# Reviewing a minibinder against an Enterococcus thioredoxin domain

This site asks a binder to cover exposed aromatic rings while accommodating the charged side chains and backbone groups around them. Burying a ring is usually favorable, but burying a polar group costs energy unless the binder supplies a partner in place of water.

The target is a thioredoxin domain-containing protein from Enterococcus: MKKVIFPMLLLINTGLSLAGCTNSNNVTTESAVFPISSVEVLNPKQKEAYKNNTISLNLVSPVEFTEKLKEVSDKETIFVYFGRVTCPYCRSFVAELNKLLNSQSPTIFYIDTENTETNLDIQNIRKQYDVEFVPSFIKIKNQNIDTYNSEIEKLEDFFLNLIHLF

The starting binder is a helical miniprotein of 76 residues: QRLAEVLRQAARKAGDYDYQAIARRILDWMDRNGYSGGPAIRRELEEFAASPSENQRRRRRFANFLRSAVEELEAQ

Predicted starting complex, target first:
């Protein structure tokens, strides 16, 4: 019977094959198996734009969000945005959302998903709200949870509580 | 096995990153490591890498493809 013990041996072989190469940083690491190229090309202007487009949002941890949601009355409408700067779709989304904001806007919470792979609280809250894909933009009112779907509605209609008829 | 682990890691990122970039990274990994198994999997990855990245239906199809491919490879 063959056991799956080869991972350690294969890691050694991977290390050996990379030790002699002149350009090892691009091929070298198991942790770099999936360095996403969008992260590698994310320039300071993209980082600054995302910061500016999210500065009005209420950044919270998953635990903080859950606690704050208990304080929201059934008559209030609140929103939560799940996203990360390294997601190009998220960068586009927050730019669009920011154009709709003003001093009368309802509370929008922001859960930064950058560390999803290593943070169990983020994993758990994403599962709770069915956030498989980011950006995810969720409206909560009177215990009703509605997720924005850009394939069937416009963000301005969803956010400004306009009627979206099907 | 090794491809299955790469695809599993990719599946965890499919909801958060550009799927064309993920597909290109998997193909690059296969090339760098001399991986020649799974010609159907390679063909699908090439199609996703060539596809425009702004289609939500295609994002979902890519995630489903990755999960199905992992299941197939692990069943061997």
């Amino acid at each position: 019977m063959k056991k799956v013990i080869f991972p350690m041996l294969l890691l050694i072989n991977t290390g050996l094959s990379l030790a002699g190469c002149t350009n090892s940083n691009n091929v070298t690491t198991e942790s770099a198996v999936f360095p996403i190229s969008s992260v590698e090309v994310l320039n300071p202007k993209q980082k600054e734009a995302y910061k500016n487009n999210t500065i009005s949002l209420n950044l919270v941890s998953p635990v903080e969000f859950t606690e704050k949601l208990k304080e929201v009355s059934d008559k209030e409408t609140i929103f939560v945005y799940f996203g990360r700067v390294t997601c190009p779709y998220c960068r586009s989304f927050v730019a669009e959302l920011n154009k709709l904001l003003n001093s009368q806007s309802p509370t929008i919470f922001y859960i930064d998903t950058e560390n999803t792979e290593t943070n169990l609280d983020i994993q758990n809250i994403r599962k709770q709200y069915d956030v498989e894909f980011v950006p995810s933009f969720i409206k909560i009112k009177n215990q009703n949870i509605d997720t924005y779907n850009s394939e069937i509605e416009k963000l301005e209609d969803f956010f400004l509580n306009l009627i979206h008829l099907f | 096995q090794r491809l299955a682990e790469v695809l599993r890691q990719a599946a965890r990122k499919a909801g958060d990153y550009d799927y064309q970039a993920i597909a290109r990274r998997i193909l690059d990994w296969m090339d760098r490591n001399g991986y020649s198994g799974g010609p159907a999997i390679r063909r699908e990855l090439e199609e996703f890498a060539a596809s425009p990245s702004e289609n939500q239906r295609r994002r979902r199809r890519f995630a489903n493809f990755l999960r199905s491919a992992v299941e197939e490879l692990e069943a061997q």

All structures and binding outcomes here are computed, not measured. Each design makes one or two replacements in the running best, which begins as the starting binder.

## The loop after helix 1 and the neighboring helices

The first design combines Y17→D and Q56→R. The binder's loop residue Y17 lies against target I36 and R84 and hydrogen-bonds to the arginine, while Q56, on helix 4, rests on target E151. The variant's predicted affinity comes out far behind the running best. It has no reliable pose, so neither replacement can be singled out.

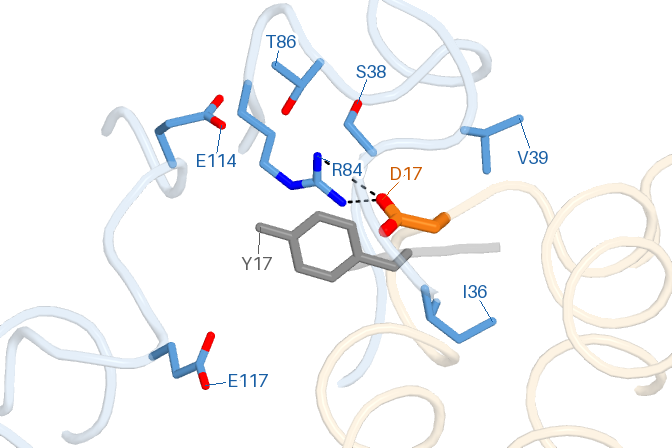
Y17→D is shown near target I36, R84 and E117, with the old side chain gray, the new one orange and target residues blue. Each close-up shows one of several predicted models, with close polar atoms joined by dashes; the text goes by what most predictions agree on, which may be fewer bonds.

R25→Q and I26→V change two helix 2 residues that both lean on target F34. This variant is expected to show stronger binding than the running best, and both replacements are carried forward. In a shifted pose, both still touch F34, and Q25 also reaches target I36. Binder K13 gains packing against target E117, while A10 and I22 leave target F34 and Y17 leaves target I36. Smaller side chains may let the helix settle differently, but their contributions cannot be separated.

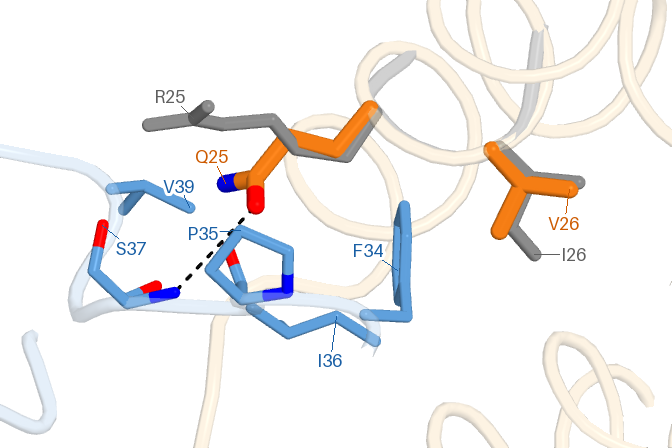
R25→Q and I26→V are shown near target F34, I36 and S37, with the old binder laid onto the new pose.

D18→M alters a loop residue that grazes target P88 and Y89, and I22→W alters a helix 2 residue resting on target I36. Swapped into the running best, the pair is predicted to impair binding severely. No dependable pose emerges. The tryptophan may be too large, though losing the aspartate could also matter.

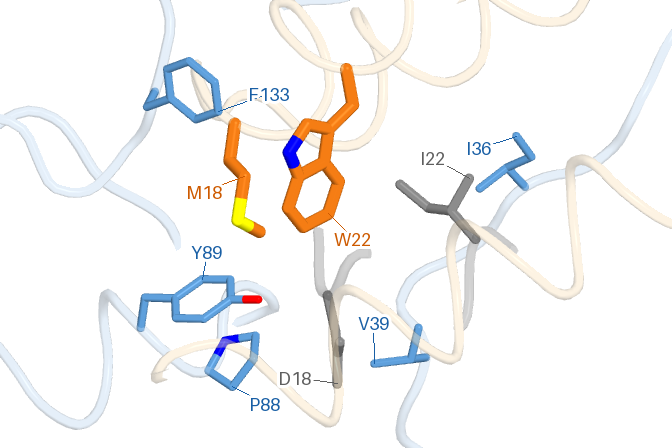
I22→W and D18→M are shown near target I36, P88 and Y89, with the variant laid onto the earlier pose.

The next design pairs Q9→E with Y17→D. On helix 1, Q9 touches target F34 and hydrogen-bonds to its backbone. Y17 now lies against target S37, S38 and R84, keeping its hydrogen bond. Computationally, this binder compares very unfavorably with the running best, and its placement is uncertain. Aspartate may be too short to stand in for the ring, even beside an arginine, but Y17→D is never tested alone.

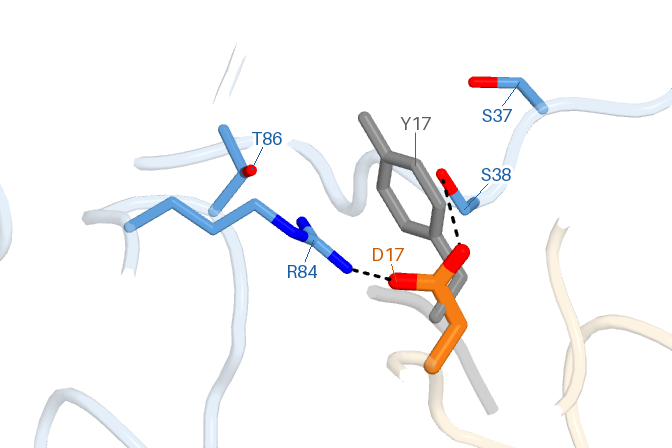
Y17→D is shown near target S37, S38 and R84.

## Around target V134

R59→V replaces a helix 4 arginine that lies against target Y89 and F133 and hydrogen-bonds to the backbone of target V134. The predicted binding verdict is strongly unfavorable. There is no trustworthy pose to inspect, but valine probably lacks the reach to cover both rings, and its side chain cannot donate a hydrogen bond.

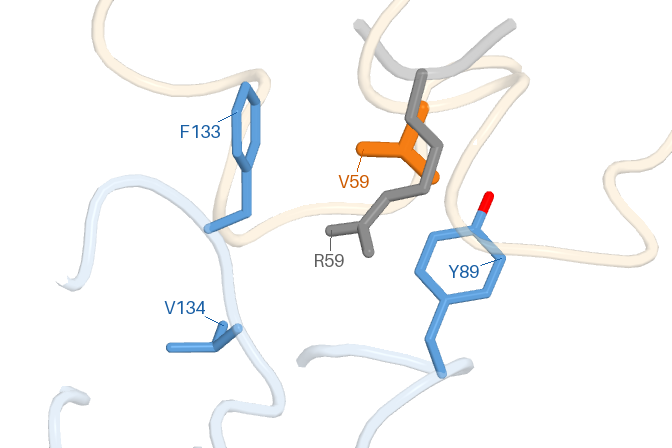
R59→V is shown near target Y89, F133 and V134.

D16→Y changes a loop aspartate that sits against target R84 and V134 and forms salt bridges with target R84 and R126. After this replacement, the binder is modelled as holding on far more loosely than the running best. It finds no convincing pose, plausibly because a bulky neutral ring cannot balance two arginines as a compact carboxylate does.

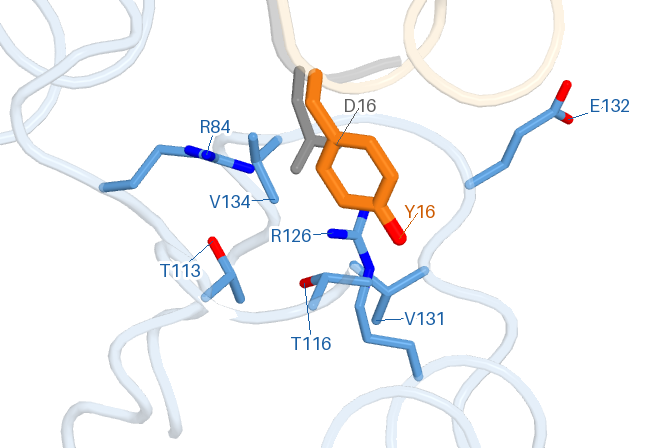
D16→Y is shown near target R84, R126 and V134, with the variant laid onto the earlier pose.

## The helical faces and their rim

N33→H changes a helix 2 residue that only brushes target E30. The computed affinity comes out about even with the running best, and the replacement is not kept. The pose shifts and histidine finds no lasting partner, suggesting that this position contributes little.

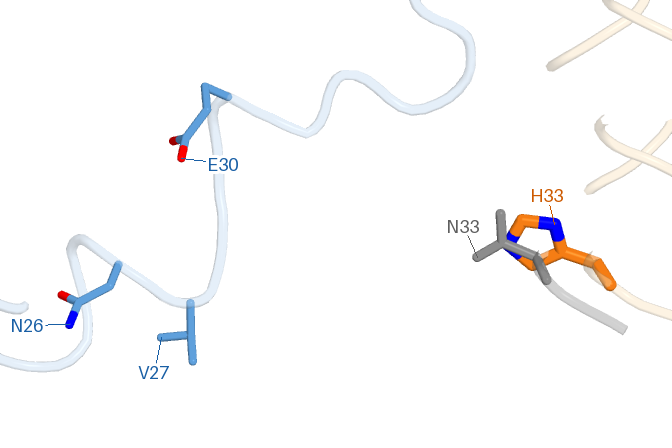
N33→H is shown near target N26, V27 and E30.

Q56→R now appears alone, at a position that touches target E151 and hydrogen-bonds to it through the binder backbone. The variant is expected to show much weaker binding than the running best. Arginine keeps both interactions in a shifted pose, and binder E54 gains contact with target Y89. These contacts do not explain the loss, but they caution against assuming that a positive charge helps beside a glutamate.

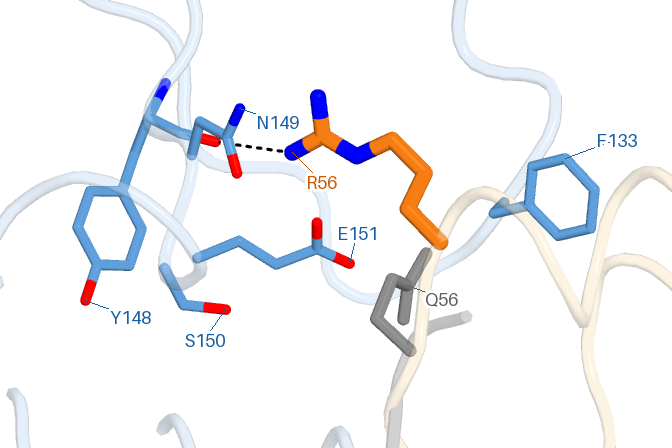
Q56→R is shown near target F133, S150 and E151.

N33→S comes with A63→I on helix 4. N33 grazes target E30, and A63 lightly touches target E132 and F133. Swapped into the running best, the pair impairs predicted binding. Serine has no stable contact, while isoleucine settles on F133. The pose shifts, and binder S53 loses its backbone hydrogen bond to target Y89. Binder K13 and Q56 also stop packing against target E117 and E151, respectively. The added bulk may displace helix 4, although neither replacement is isolated.

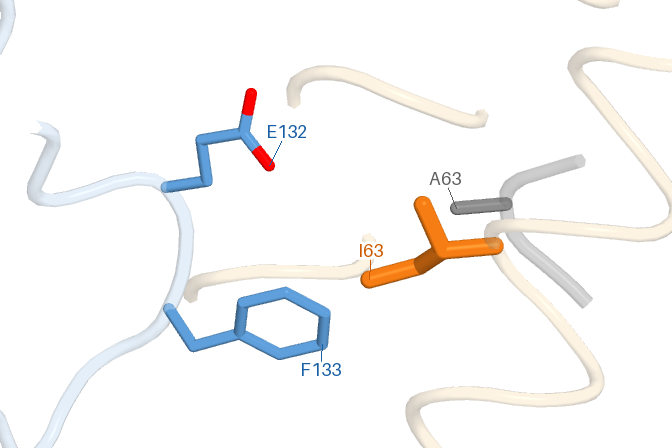
A63→I is shown near target E132 and F133.

D16→Y and R59→W together replace the partner of target R84 and R126 and the side chain spanning target Y89 and F133. Computationally, this binder fares far worse than the running best and has no reliable pose. D16→Y alone could account for that, so little can be inferred about tryptophan except that it offers no rescue.

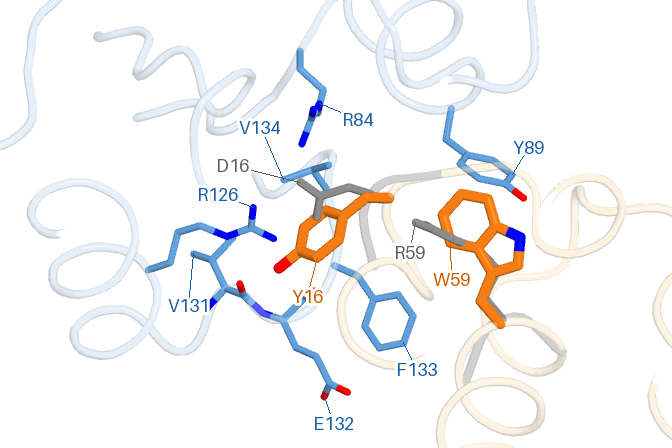
D16→Y and R59→W are shown near target R84, Y89, R126 and F133, with the variant laid onto the earlier pose.

On helix 2, I22→L and V26→M change the residues resting on target I36 and F34, respectively. The modelled binding verdict is unfavorable. Leucine keeps the I36 contact, but methionine has no steady partner, and the shifted pose adds a salt bridge from binder R60 to target E151. Lost packing against F34 is a plausible cause, though leucine may share responsibility.

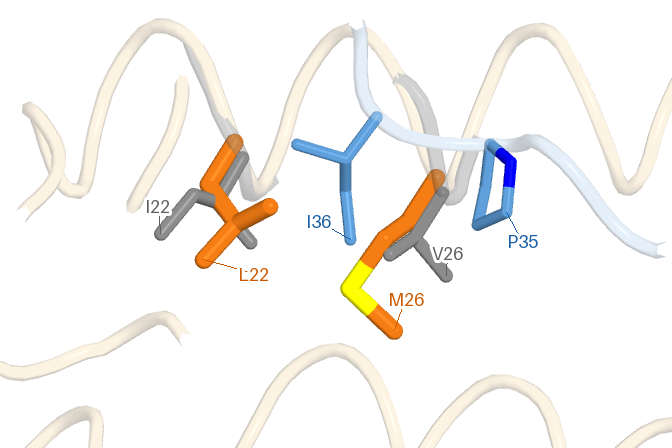
I22→L and V26→M are shown near target P35 and I36, with the old binder laid onto the new pose.

R2→T and A21→Q alter a helix 1 residue skimming target E30 and S31 and a helix 2 residue touching target V39. Afterward, the binder is predicted to hold on about as tightly as the running best, which stays unchanged. Threonine makes no persistent contact, glutamine still meets V39, and binder K13 loses its packing on target E117 as the pose shifts. Both positions appear fairly tolerant.

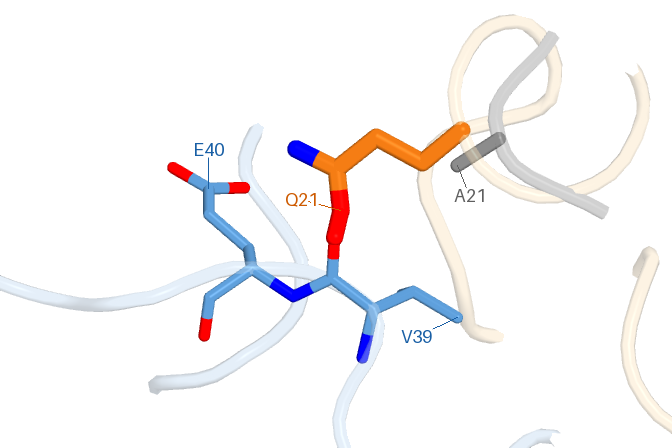
A21→Q is shown near target V39 and E40.

## Target F133, Y89 and the periphery

A14→L enlarges a helix 1 residue that just reaches target F133. Its predicted affinity falls far behind the running best. Leucine does pack against F133, and in the shifted pose binder D18 gains a hydrogen bond to target Y89 while K13 loses packing against target E117. The contacts do not clearly explain so large a loss, though crowding near the adjacent binder loop is possible.

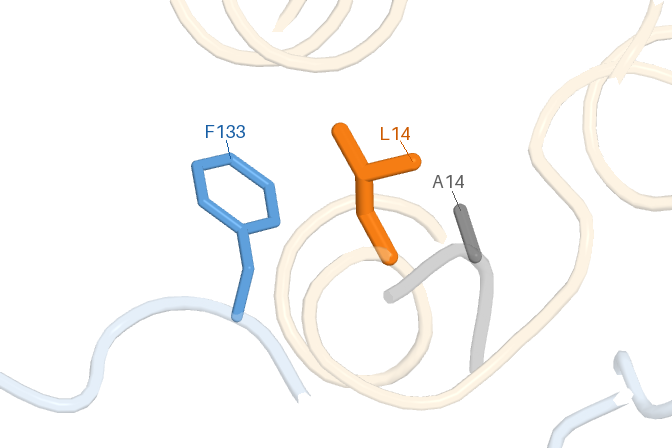
A14→L is shown beside target F133.

G15→F adds a ring where the binder loop makes a backbone-to-backbone hydrogen bond with target V134. The variant is expected to bind much more weakly than the running best. The pose shifts, yet the bond survives and phenylalanine touches target E132 and F133. The cost may lie in loop geometry, since glycine allows backbone angles that strain other residues.

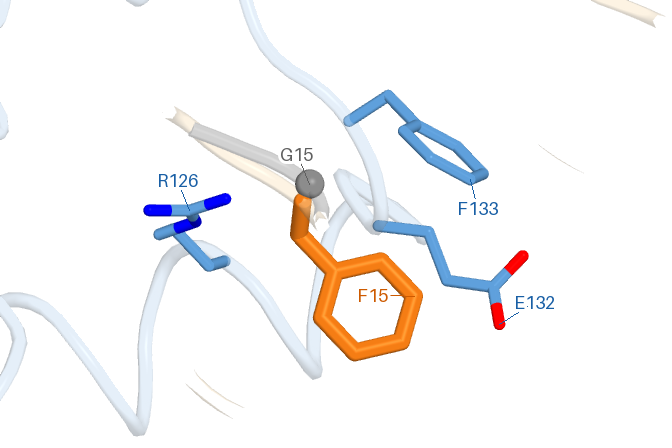
G15→F is shown near target R126, E132 and F133.

E54→M changes a residue in the loop before helix 4 that makes only glancing contact with target Y89. Swapped into the running best, it boosts predicted binding and is carried forward. Methionine lies against Y89, and as the pose shifts binder R60 gains a salt bridge to target E151 while K13 loses packing against target E117. A flexible, nonpolar side chain probably suits the tyrosine ring better than a carboxylate does.

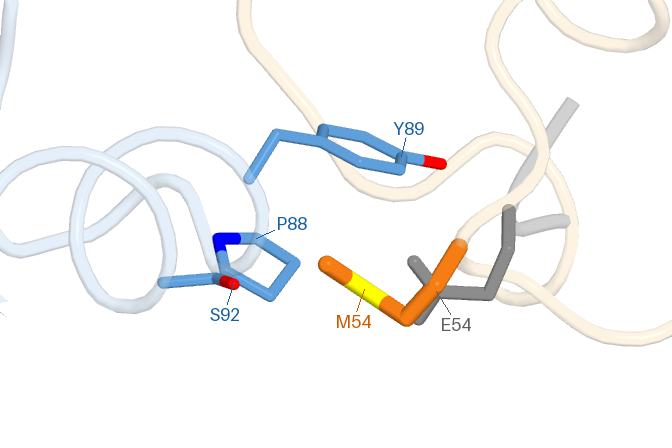
E54→M is shown near target P88, Y89 and S92.

Q56→L replaces a glutamine that now only skims target Y89, S150 and E151. Computationally, this binder compares favorably with the running best and takes its place. Leucine packs against target F133 and E151, although binder S53 loses its backbone hydrogen bond to target Y89. Together with the earlier arginine result, this suggests that the position prefers moderate nonpolar bulk to a long charged chain.

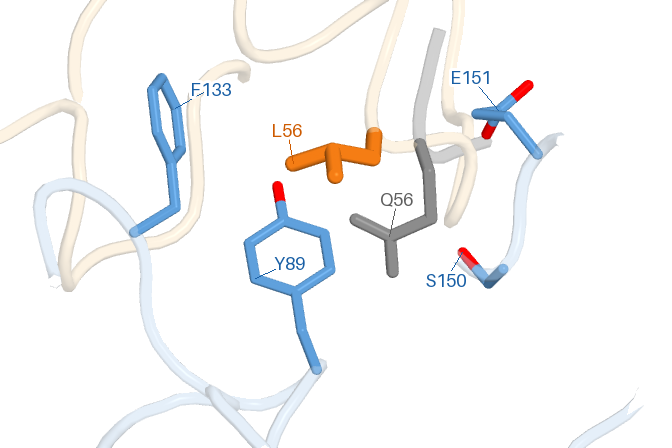
Q56→L is shown near target Y89, F133 and E151.

A14→L returns with M54 and L56 in place and the alanine still grazing target F133. The predicted verdict is strongly unfavorable. L14 meets F133, while binder L56 leaves target F133 and E151 for Y89. Binder M54 gains contact with target P88, and R57 gains a salt bridge to target E151. The leucines may compete for space, but since A14→L also fares badly with Q56, a need for a small residue at position 14 fits both results better.

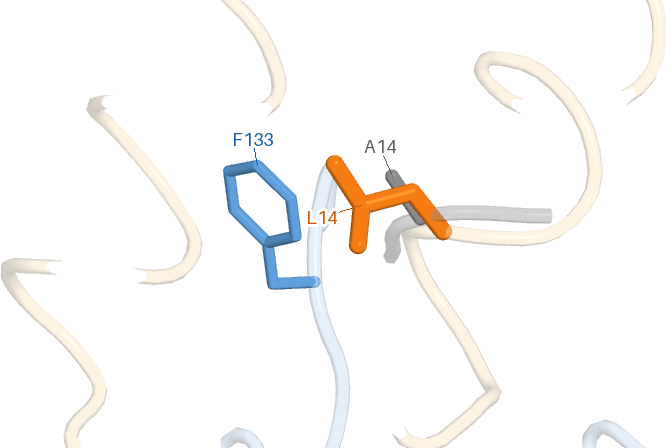
A14→L is shown beside target F133, with the old binder laid onto the new pose.

R2→T alone changes the helix 1 arginine that brushes target E30. After it, the binder is modelled as holding on about as tightly as the running best, and the replacement is not kept. Threonine has no lasting target contact, consistent with a peripheral position.

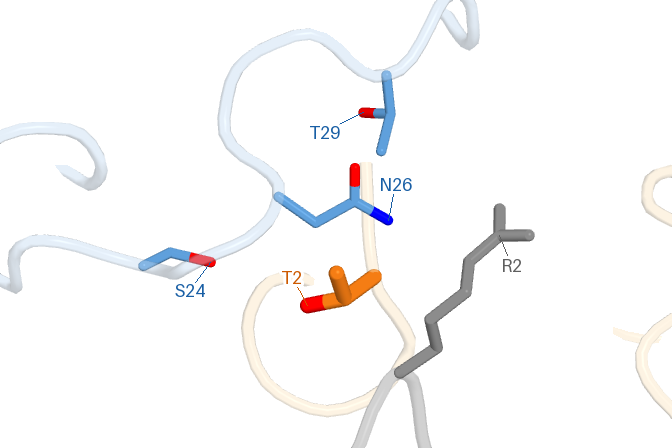
R2→T is shown near target S24, N26 and T29.

## The whole interface

The best design overall carries R25→Q, I26→V, E54→M and Q56→L. It is predicted to bind far better than the starting binder, with a confidently modelled interface.

Its sequence is: QRLAEVLRQAARKAGDYDYQAIARQVLDWMDRNGYSGGPAIRRELEEFAASPSMNLRRRRRFANFLRSAVEELEAQ

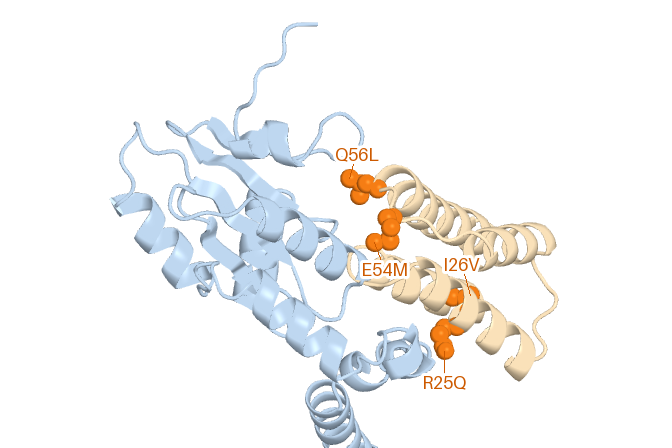
The final complex is shown with the target pale blue, the binder pale orange and side chains that differ from the start as orange spheres.

The predictions favor a polar anchor with nonpolar packing beside it. In the binder loop, that means glycine at 15 against the backbone of target V134, aspartate at 16 pairing with target R84 and R126, and probably tyrosine at 17 against R84. Position 59 favors arginine, which both covers target Y89 and F133 and reaches the V134 backbone. Those rings also suit methionine at 54 and leucine at 56. Around target F34, the favored pair is valine at 26 and glutamine at 25, which also hydrogen-bonds to target S37 in the final model. The salt bridges from binder K13 to target E117, and from binder R60 and R67 to target E132, remain untested by replacement.

The predictions argue against bulk at binder positions 14 and 15, tyrosine at 16, arginine at 56 and valine at 59. Evidence against larger residues at 22, 26 and 63 is weaker, since it comes from paired replacements, while positions 2, 21 and 33 appear tolerant. Extra contact with target F133 is not enough in itself, as it accompanies better predicted binding from position 56 and much worse from 14 or 15.